Mutations in an antibody Fv against ribosome-binding factor A

The target was ribosome-binding factor A from a Deltaproteobacteria bacterium.

Target sequence: MHRHQETPRRIRVAEHLKHQISEIVLTEVEDPRVAFVTITGVEVSADLRHAKVYFSLIGSEEARQACHRGLMRARGFIKRELAKRVRLRYMPELTFLHDHSLEHGARIEALLKSLHPQEEAAQEEPSPPKIVP

Starting Fv, numbered sequentially along VH and VL: VH: DVQLQESGPSLVKPSQTLSLTCSVTGDSSNLEGWSWIRKFPGNRLEYMGYVGDEDFTYYNPSLKSRISITRDTSKNQYYLDLNSVTTEDTATYYCANYRQSYWGQGTLVTVSA VL: DIVLTQSPATLSVTPGNSVSLSCRASQSVSDKLHWYQQKSHESPRLLIKYALTLTSGIPSRFRGRGRGTRFRLSINSVETEDFGMYFCQQRQTPPWTFGGGTKLEIK

In silico complex, binder last:
Amino acid sequence: MHRHQETPRRIRVAEHLKHQISEIVLTEVEDPRVAFVTITGVEVSADLRHAKVYFSLIGSEEARQACHRGLMRARGFIKRELAKRVRLRYMPELTFLHDHSLEHGARIEALLKSLHPQEEAAQEEPSPPKIVP
Amino acid sequence: DVQLQESGPSLVKPSQTLSLTCSVTGDSSNLEGWSWIRKFPGNRLEYMGYVGDEDFTYYNPSLKSRISITRDTSKNQYYLDLNSVTTEDTATYYCANYRQSYWGQGTLVTVSA
Amino acid sequence: DIVLTQSPATLSVTPGNSVSLSCRASQSVSDKLHWYQQKSHESPRLLIKYALTLTSGIPSRFRGRGRGTRFRLSINSVETEDFGMYFCQQRQTPPWTFGGGTKLEIK
């Protein structure tokens, strides 16, 4: 924790964007495909012109791909909402990337369950509404 | 601005299928999900379900396999089918967008022999 | 299912006075609690989203507060157009349930 040091601007912008993008996706985006997404991180380029927005979603690969398409469809809307909430010289271009770090834990669990061959569906039914393609 | 309007029969016999249409007009380009909600006599509201792009759906478990929510995006219309109705399905039915910031006017459906 | 209990069931008020309506959840819904107004012969109207956020076009005399299991809707200086039903809804855990409503009526 840097209580008495000024955080580099790129890191402060990335943290601010993560918070605002998470809020916009949670509260304003009108697409059920993104309803259960978590924004896990934002990385901003050195010139602040590009932002990688990492997301995770517990569910099938199909649900993750649909979520990615929903985020891409909402990209223009997210940028317009960001412009109302943050003051940047340039609004960065947004790229949405799946956060594989959560998959490491799930992959380990799947490997452990494959030692006892049983259906993966018993692993977890989400409490939120199912997204049924 | 966006307007929603429900249409369909006002009277349905028990055991039949209740079928309603939600017609959407105005600029809905940022709206990708559509909901059905009903209000029973006595002011009890129930969220029934939604449909979104690529036919992503959610149905309230209380309605089990009786409910189907579908869409025809070329007509900007969204449909509710509720099978095997009983008198307990008598309610005012509303369509709304996914986040429920726009609502239709509501249509009263009575289920009676 | 998460049960939302609204109180009082009916609230009588003279225009110009202020009121506060309660919504209690049977388990935490975080900030995923929304308030709707429904006047006679009208559709529900979203007033407040995410417990605190006033919807565009809603007068500033409306204010939401709360988090977790206890929520309130306040109306400062009630106006004649405010009479009607008020419902809370949680969207934390499906099915997304509504409270039973509070009727705001003229005293």

Every structure and effect on binding described here was computed, not measured.

1. The mutant combining VH Arg99→Lys and VL Asp31→Arg seemed, by prediction, to bind more strongly than the starting design. In CDR-H3, the arginine had hydrogen-bonded to the target backbone at Val25, Leu26 and Val29. In a shifted pose, the lysine kept the Leu26 bond and its own backbone bond to target Glu30, although VH Gly33 lost a bond to that glutamate. VL Arg31 formed a salt bridge with target Glu23, where the aspartate had made no lasting contact. Both mutations were carried forward, with the credit unresolved.

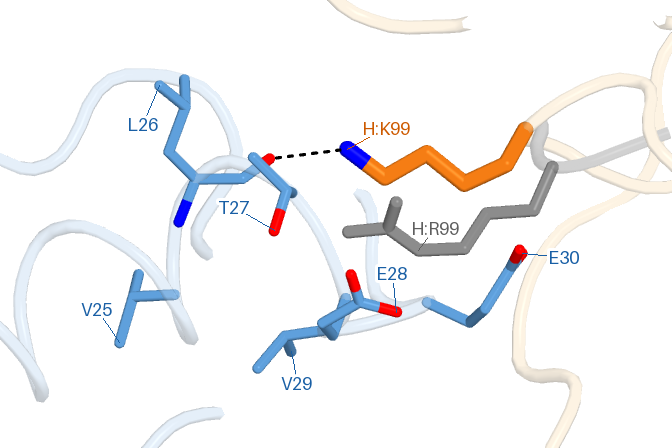
VH Arg99→Lys beside target Val25 to Glu30, with the old side chain gray, the new one orange and target residues blue. Each close-up shows one of several predicted models, with close polar atoms joined by dashes; some don't hold up in repeat predictions, and the text doesn't count them.

2. VH Phe56→Leu with VH Lys99→Asp was predicted to be strongly destabilizing for binding. The phenylalanine had lain against target Arg33 and Ala66, and the mutant could not be placed reliably. An aspartate next to target Glu30 is the likelier culprit, though neither mutation was tested alone.

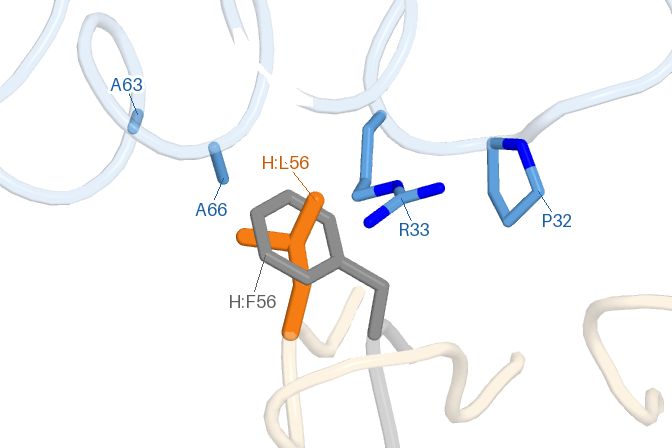
VH Phe56→Leu with target Pro32, Arg33, Ala63 and Ala66.

3. VL Tyr50→His performed far worse in the prediction than the best design so far, leaving the binding mode uncertain. This CDR-L2 tyrosine had covered target Leu26 and Thr27 and hydrogen-bonded to the Leu26 backbone. The shorter histidine presumably could not do both jobs.

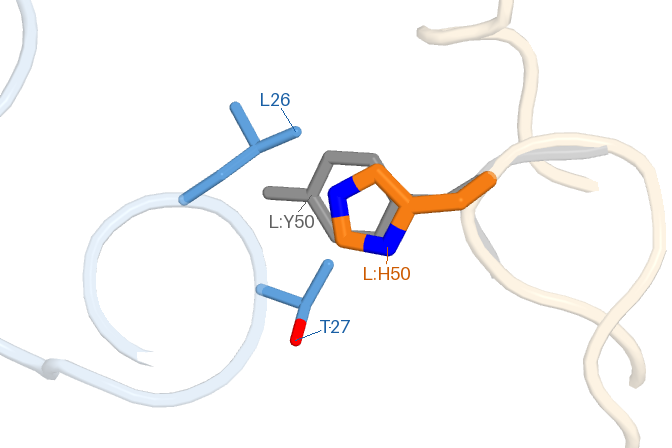
VL Tyr50→His, laid onto the earlier pose, with target Leu26 and Thr27.

4. The VH Gly52→Glu mutant appeared to bind less strongly in the model. The CDR-H2 glycine had only grazed target Pro32. The glutamate made salt bridges with target Arg33 and Arg73, but in a different pose, so making room for it may have cost more than they returned.

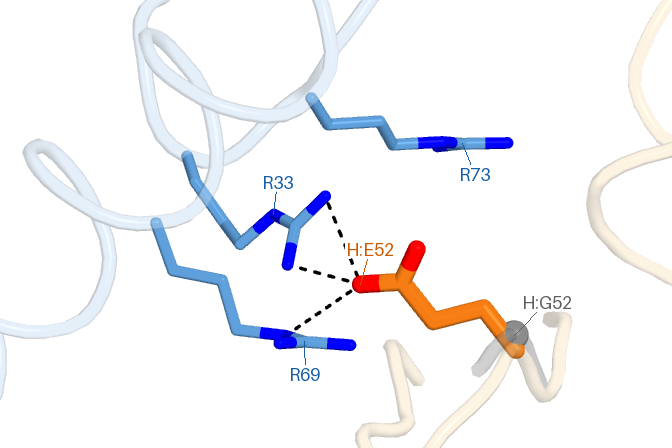
VH Gly52→Glu with target Arg33, Arg69 and Arg73, the old binder laid onto the new pose.

5. VH Glu54→Asp with VL Arg31→Tyr came out neutral for predicted binding and was not kept. In a different pose, the shorter acid still paired with target Arg33 but exchanged Arg69 for Arg73. The tyrosine gave up the salt bridge to target Glu23 and found no steady partner. Either that bridge mattered little or the new arrangement compensated.

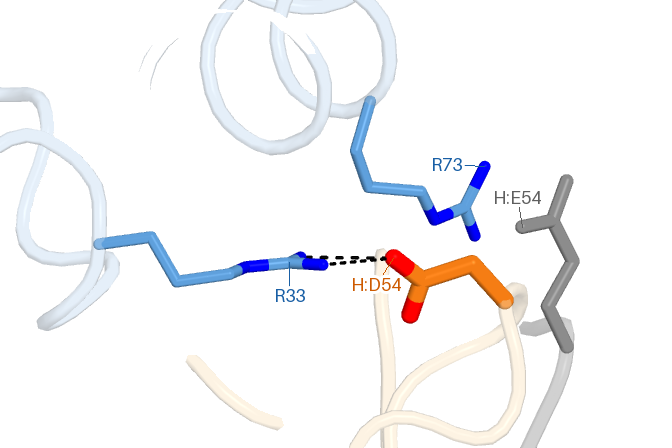
VH Glu54→Asp with target Arg33 and Arg73, the old binder laid onto the new pose.

6. The mutant carrying VH Phe56→Asp and VH Ser101→Thr did worse computationally than the best design so far, and its placement was unreliable. The serine had merely brushed target Glu30. Losing the aromatic surface against target Arg33 and Ala66 is the more obvious explanation, but the threonine could have contributed.

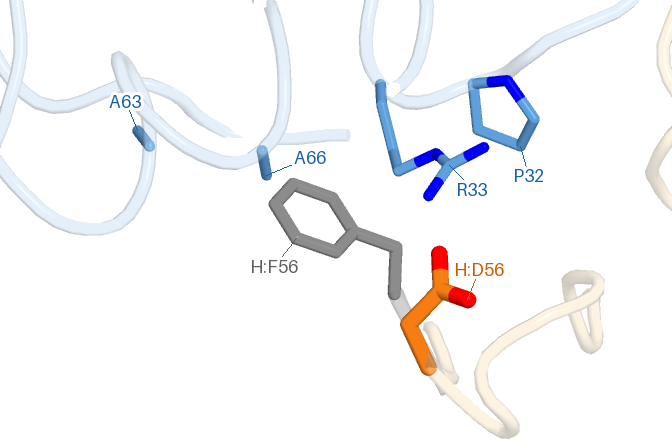
VH Phe56→Asp with target Pro32, Arg33, Ala63 and Ala66.

7. With VH Lys99→Ser and VH Ser101→Asn, predicted binding looked much weaker, and no trustworthy complex emerged. Serine lacks the reach and charge of the lysine, which had bonded to the target backbone at Leu26. Together with mutant 2, this suggested a need for a long basic residue at VH 99, although both mutants carried a second mutation.

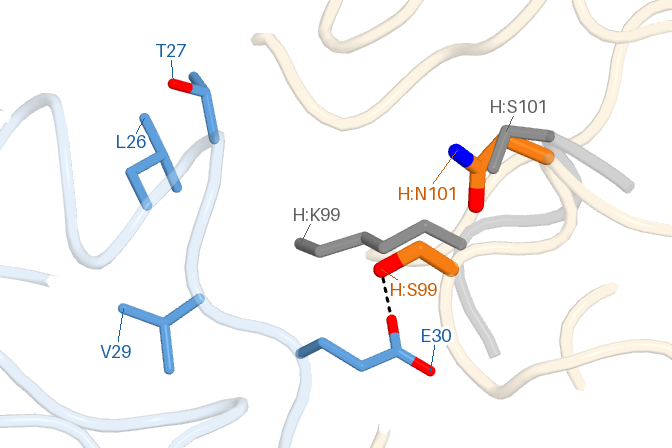
VH Lys99→Ser and VH Ser101→Asn with target Leu26, Thr27, Val29 and Glu30.

8. The computed verdict on VH Tyr50→Arg was destabilizing. The CDR-H2 tyrosine had rested on target Pro32, whereas the arginine hydrogen-bonded to the backbone of target Pro133. VH Asp53 and VH Glu54 lost their packing against target Arg33, and VH Lys99 traded its bond to Glu30 for one to Val29. An aromatic ring probably suited the proline better.

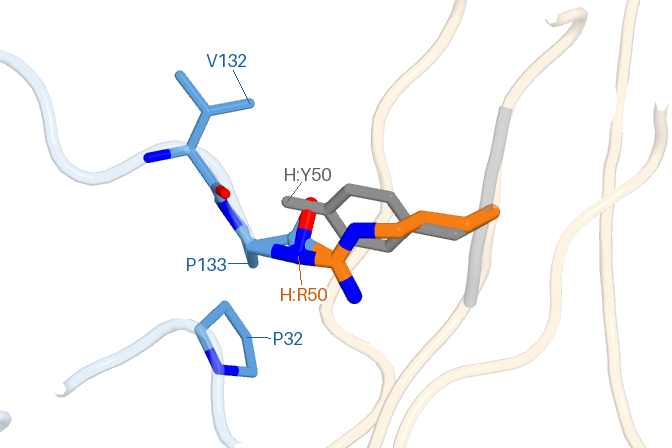
VH Tyr50→Arg with target Pro32, Val132 and Pro133, the old binder laid onto the new pose.

9. VH Asp53→Ser with VL Tyr50→Lys fell short of the best design so far in predicted binding. The serine still touched target Arg33 but could not form the salt bridge. The lysine stayed against target Leu26, without the tyrosine's hydrogen bond or its contact with Thr27. The pose shifted, and either loss could account for the decline.

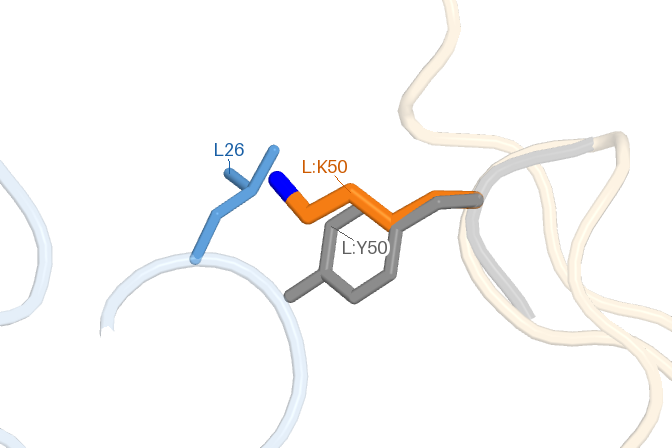
VL Tyr50→Lys with target Leu26, the old binder laid onto the new pose.

10. The VH Leu31→Arg and VH Asn97→Trp mutant seemed in the model to bind far less strongly, with no dependable pose. Both original residues had engaged target Glu30, the leucine by packing and the asparagine through a hydrogen bond. Two larger side chains may have crowded the glutamate out.

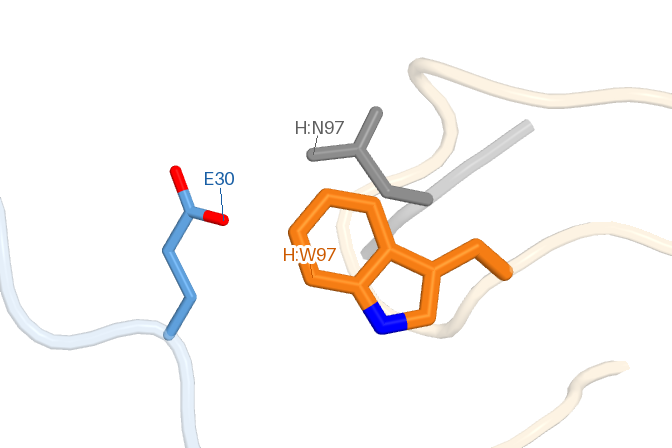
VH Asn97→Trp with target Glu30.

11. VH Tyr98→Glu was calculated to be severely destabilizing, and the Fv could no longer be positioned with confidence. The CDR-H3 tyrosine had leaned on target Pro32. Glutamate removed that ring and probably brought an unwelcome negative charge near target Glu30 and Asp31.

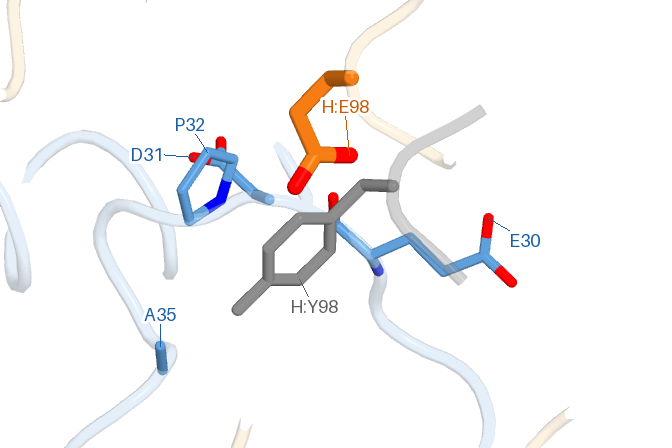
VH Tyr98→Glu with target Glu30, Asp31, Pro32 and Ala35.

12. VH Leu31→Ile performed far better in the prediction than the best design so far, and replaced it. Both isomers lay against target Glu30, so the clues were in the neighbors. VH Gly33 regained its backbone hydrogen bond to Glu30, VH Tyr98 added another, and VH Asn30 bonded to target Arg80, while VH Glu32 lost some packing. The β-branched side chain may have settled CDR-H1 into a better shape around the glutamate.

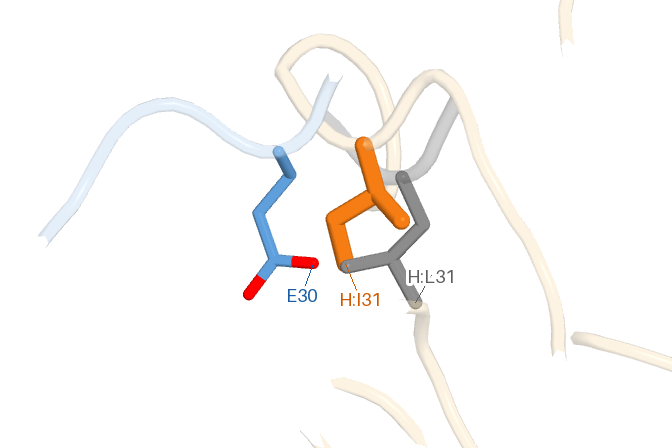
VH Leu31→Ile with target Glu30.

13. The VH Glu32→Pro mutant appeared to bind about as strongly in the model and was set aside. The glutamate had made a backbone hydrogen bond with target Glu30 and a salt bridge with Arg73, but sat close to the like-charged Asp31. Proline lost both bonds yet nestled against all three residues, and VH Asp53 now lay near target Asp31. Gains and losses apparently cancelled.

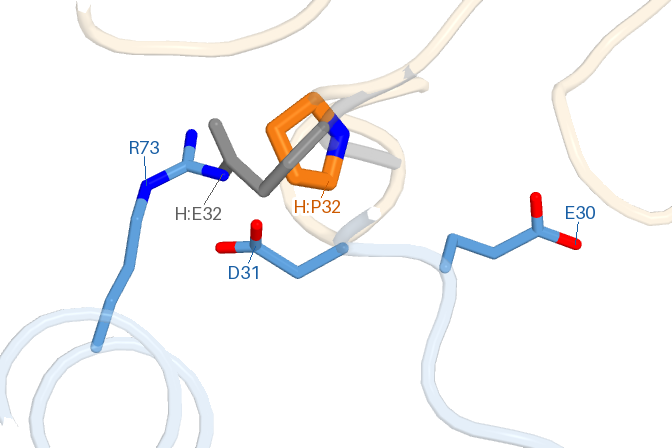
VH Glu32→Pro with target Glu30, Asp31 and Arg73.

14. VH Asn30→Tyr was predicted to stabilize binding and became part of the best design so far. The tyrosine gave up the hydrogen bond to target Arg80, kept the contact with Phe77 and extended to Glu30. VH Phe56 also gained contact with target Pro32. The broader packing surface probably outweighed the lost bond.

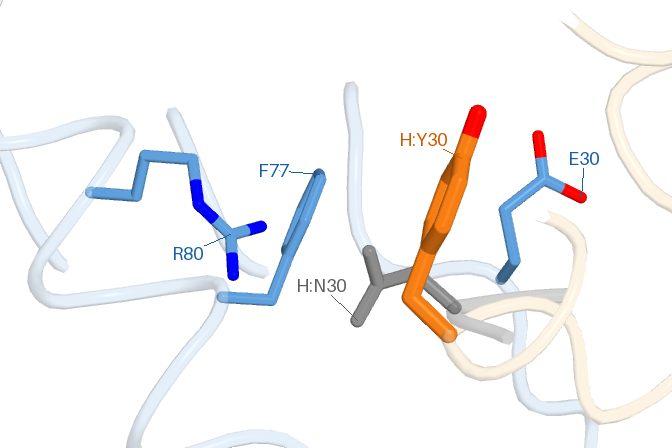
VH Asn30→Tyr with target Glu30, Phe77 and Arg80.

15. VH Gln100→Leu with VL Lys32→Arg fared worse computationally than the best design so far. Neither residue at VH 100 held a contact with the target. The lysine had just skimmed target Leu26, whereas the arginine bonded to the Ala35 backbone and lay against Phe36. VL Thr53 also gained a hydrogen bond to target Glu23. These added contacts left the decline unexplained.

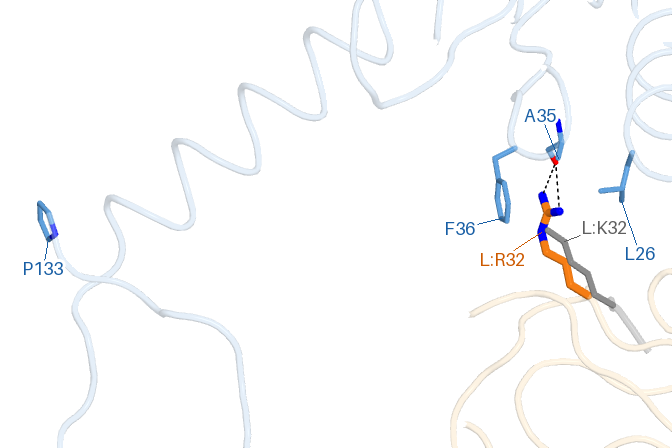
VL Lys32→Arg with target Leu26, Ala35, Phe36 and Pro133.

16. With VH Gly33→Leu, modelled binding looked far weaker and the pose was unresolved. The glycine had sat at the fringe of target Glu30 and Pro32, where there was probably no room for a bulky side chain.

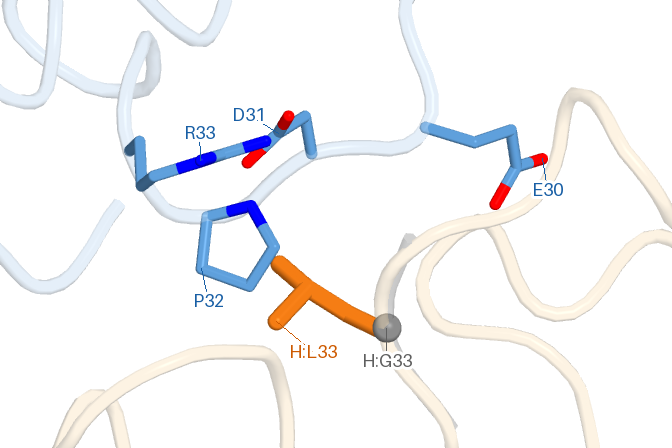
VH Gly33→Leu, laid onto the earlier pose, with target Glu30 to Arg33.

17. VH Phe56→Leu with VL Tyr50→Arg was judged destabilizing for predicted binding. The leucine kept target Pro32 and Arg33 but lost Ala66. The arginine still lay along target Leu26 and Thr27, adding a salt bridge to Glu23 and a hydrogen bond to Thr27, but missed the Leu26 backbone. Either loss may have mattered. That a pose survived with VH Leu56 pointed further toward VH Asp99 as the main problem in mutant 2.

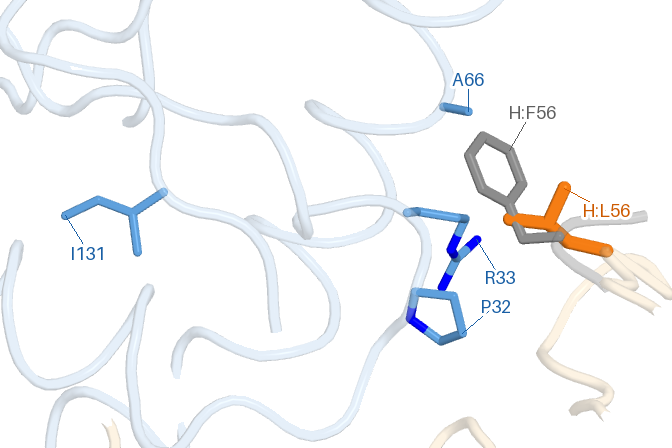
VH Phe56→Leu with target Pro32, Arg33, Ala66 and Ile131.

The best design overall was mutant 14, carrying VH Asn30→Tyr, VH Leu31→Ile, VH Arg99→Lys and VL Asp31→Arg. Its interface was modelled with confidence, and it was predicted to bind far better than the starting Fv.

Final sequence: VH: DVQLQESGPSLVKPSQTLSLTCSVTGDSSYIEGWSWIRKFPGNRLEYMGYVGDEDFTYYNPSLKSRISITRDTSKNQYYLDLNSVTTEDTATYYCANYKQSYWGQGTLVTVSA VL: DIVLTQSPATLSVTPGNSVSLSCRASQSVSRKLHWYQQKSHESPRLLIKYALTLTSGIPSRFRGRGRGTRFRLSINSVETEDFGMYFCQQRQTPPWTFGGGTKLEIK

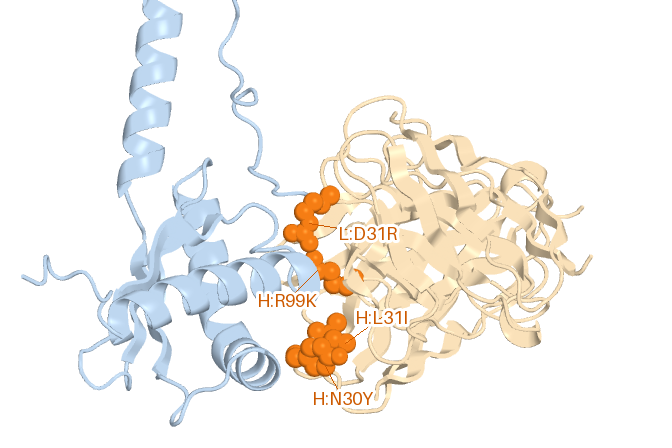
The final complex, with the target pale blue, the binder pale orange and side chains that differ from the start as orange spheres.

The predictions favored a binder fitted closely around the target loop from Glu30 to Arg33. Glu30 was the hub, with packing from tyrosine at VH 30 and isoleucine at VH 31, a hydrogen bond from VH Asn97, and backbone bonds from VH 32, 98 and 99. Target Pro32 was best served by aromatic rings at VH 50, 56 and 98. Acids at VH 53 and 54 matched target Arg33, the latter also reaching Arg69, while VH 32 accepted glutamate or proline.

Along the preceding helix, the predictions favored a long basic residue at VH 99 and tyrosine at VL 50, both bonding to the target backbone at Leu26. VL Arg31 and VL Lys49 paired with target Glu23 and Glu28, though neither was shown to be essential.

The changes to avoid were larger residues in place of the glycines at VH 33 and 52, acids at VH 98 and probably VH 99, and loss of the aromatic rings. New salt bridges or hydrogen bonds did not ensure better predicted binding, and the largest gain came from reshaping one aliphatic side chain beside target Glu30.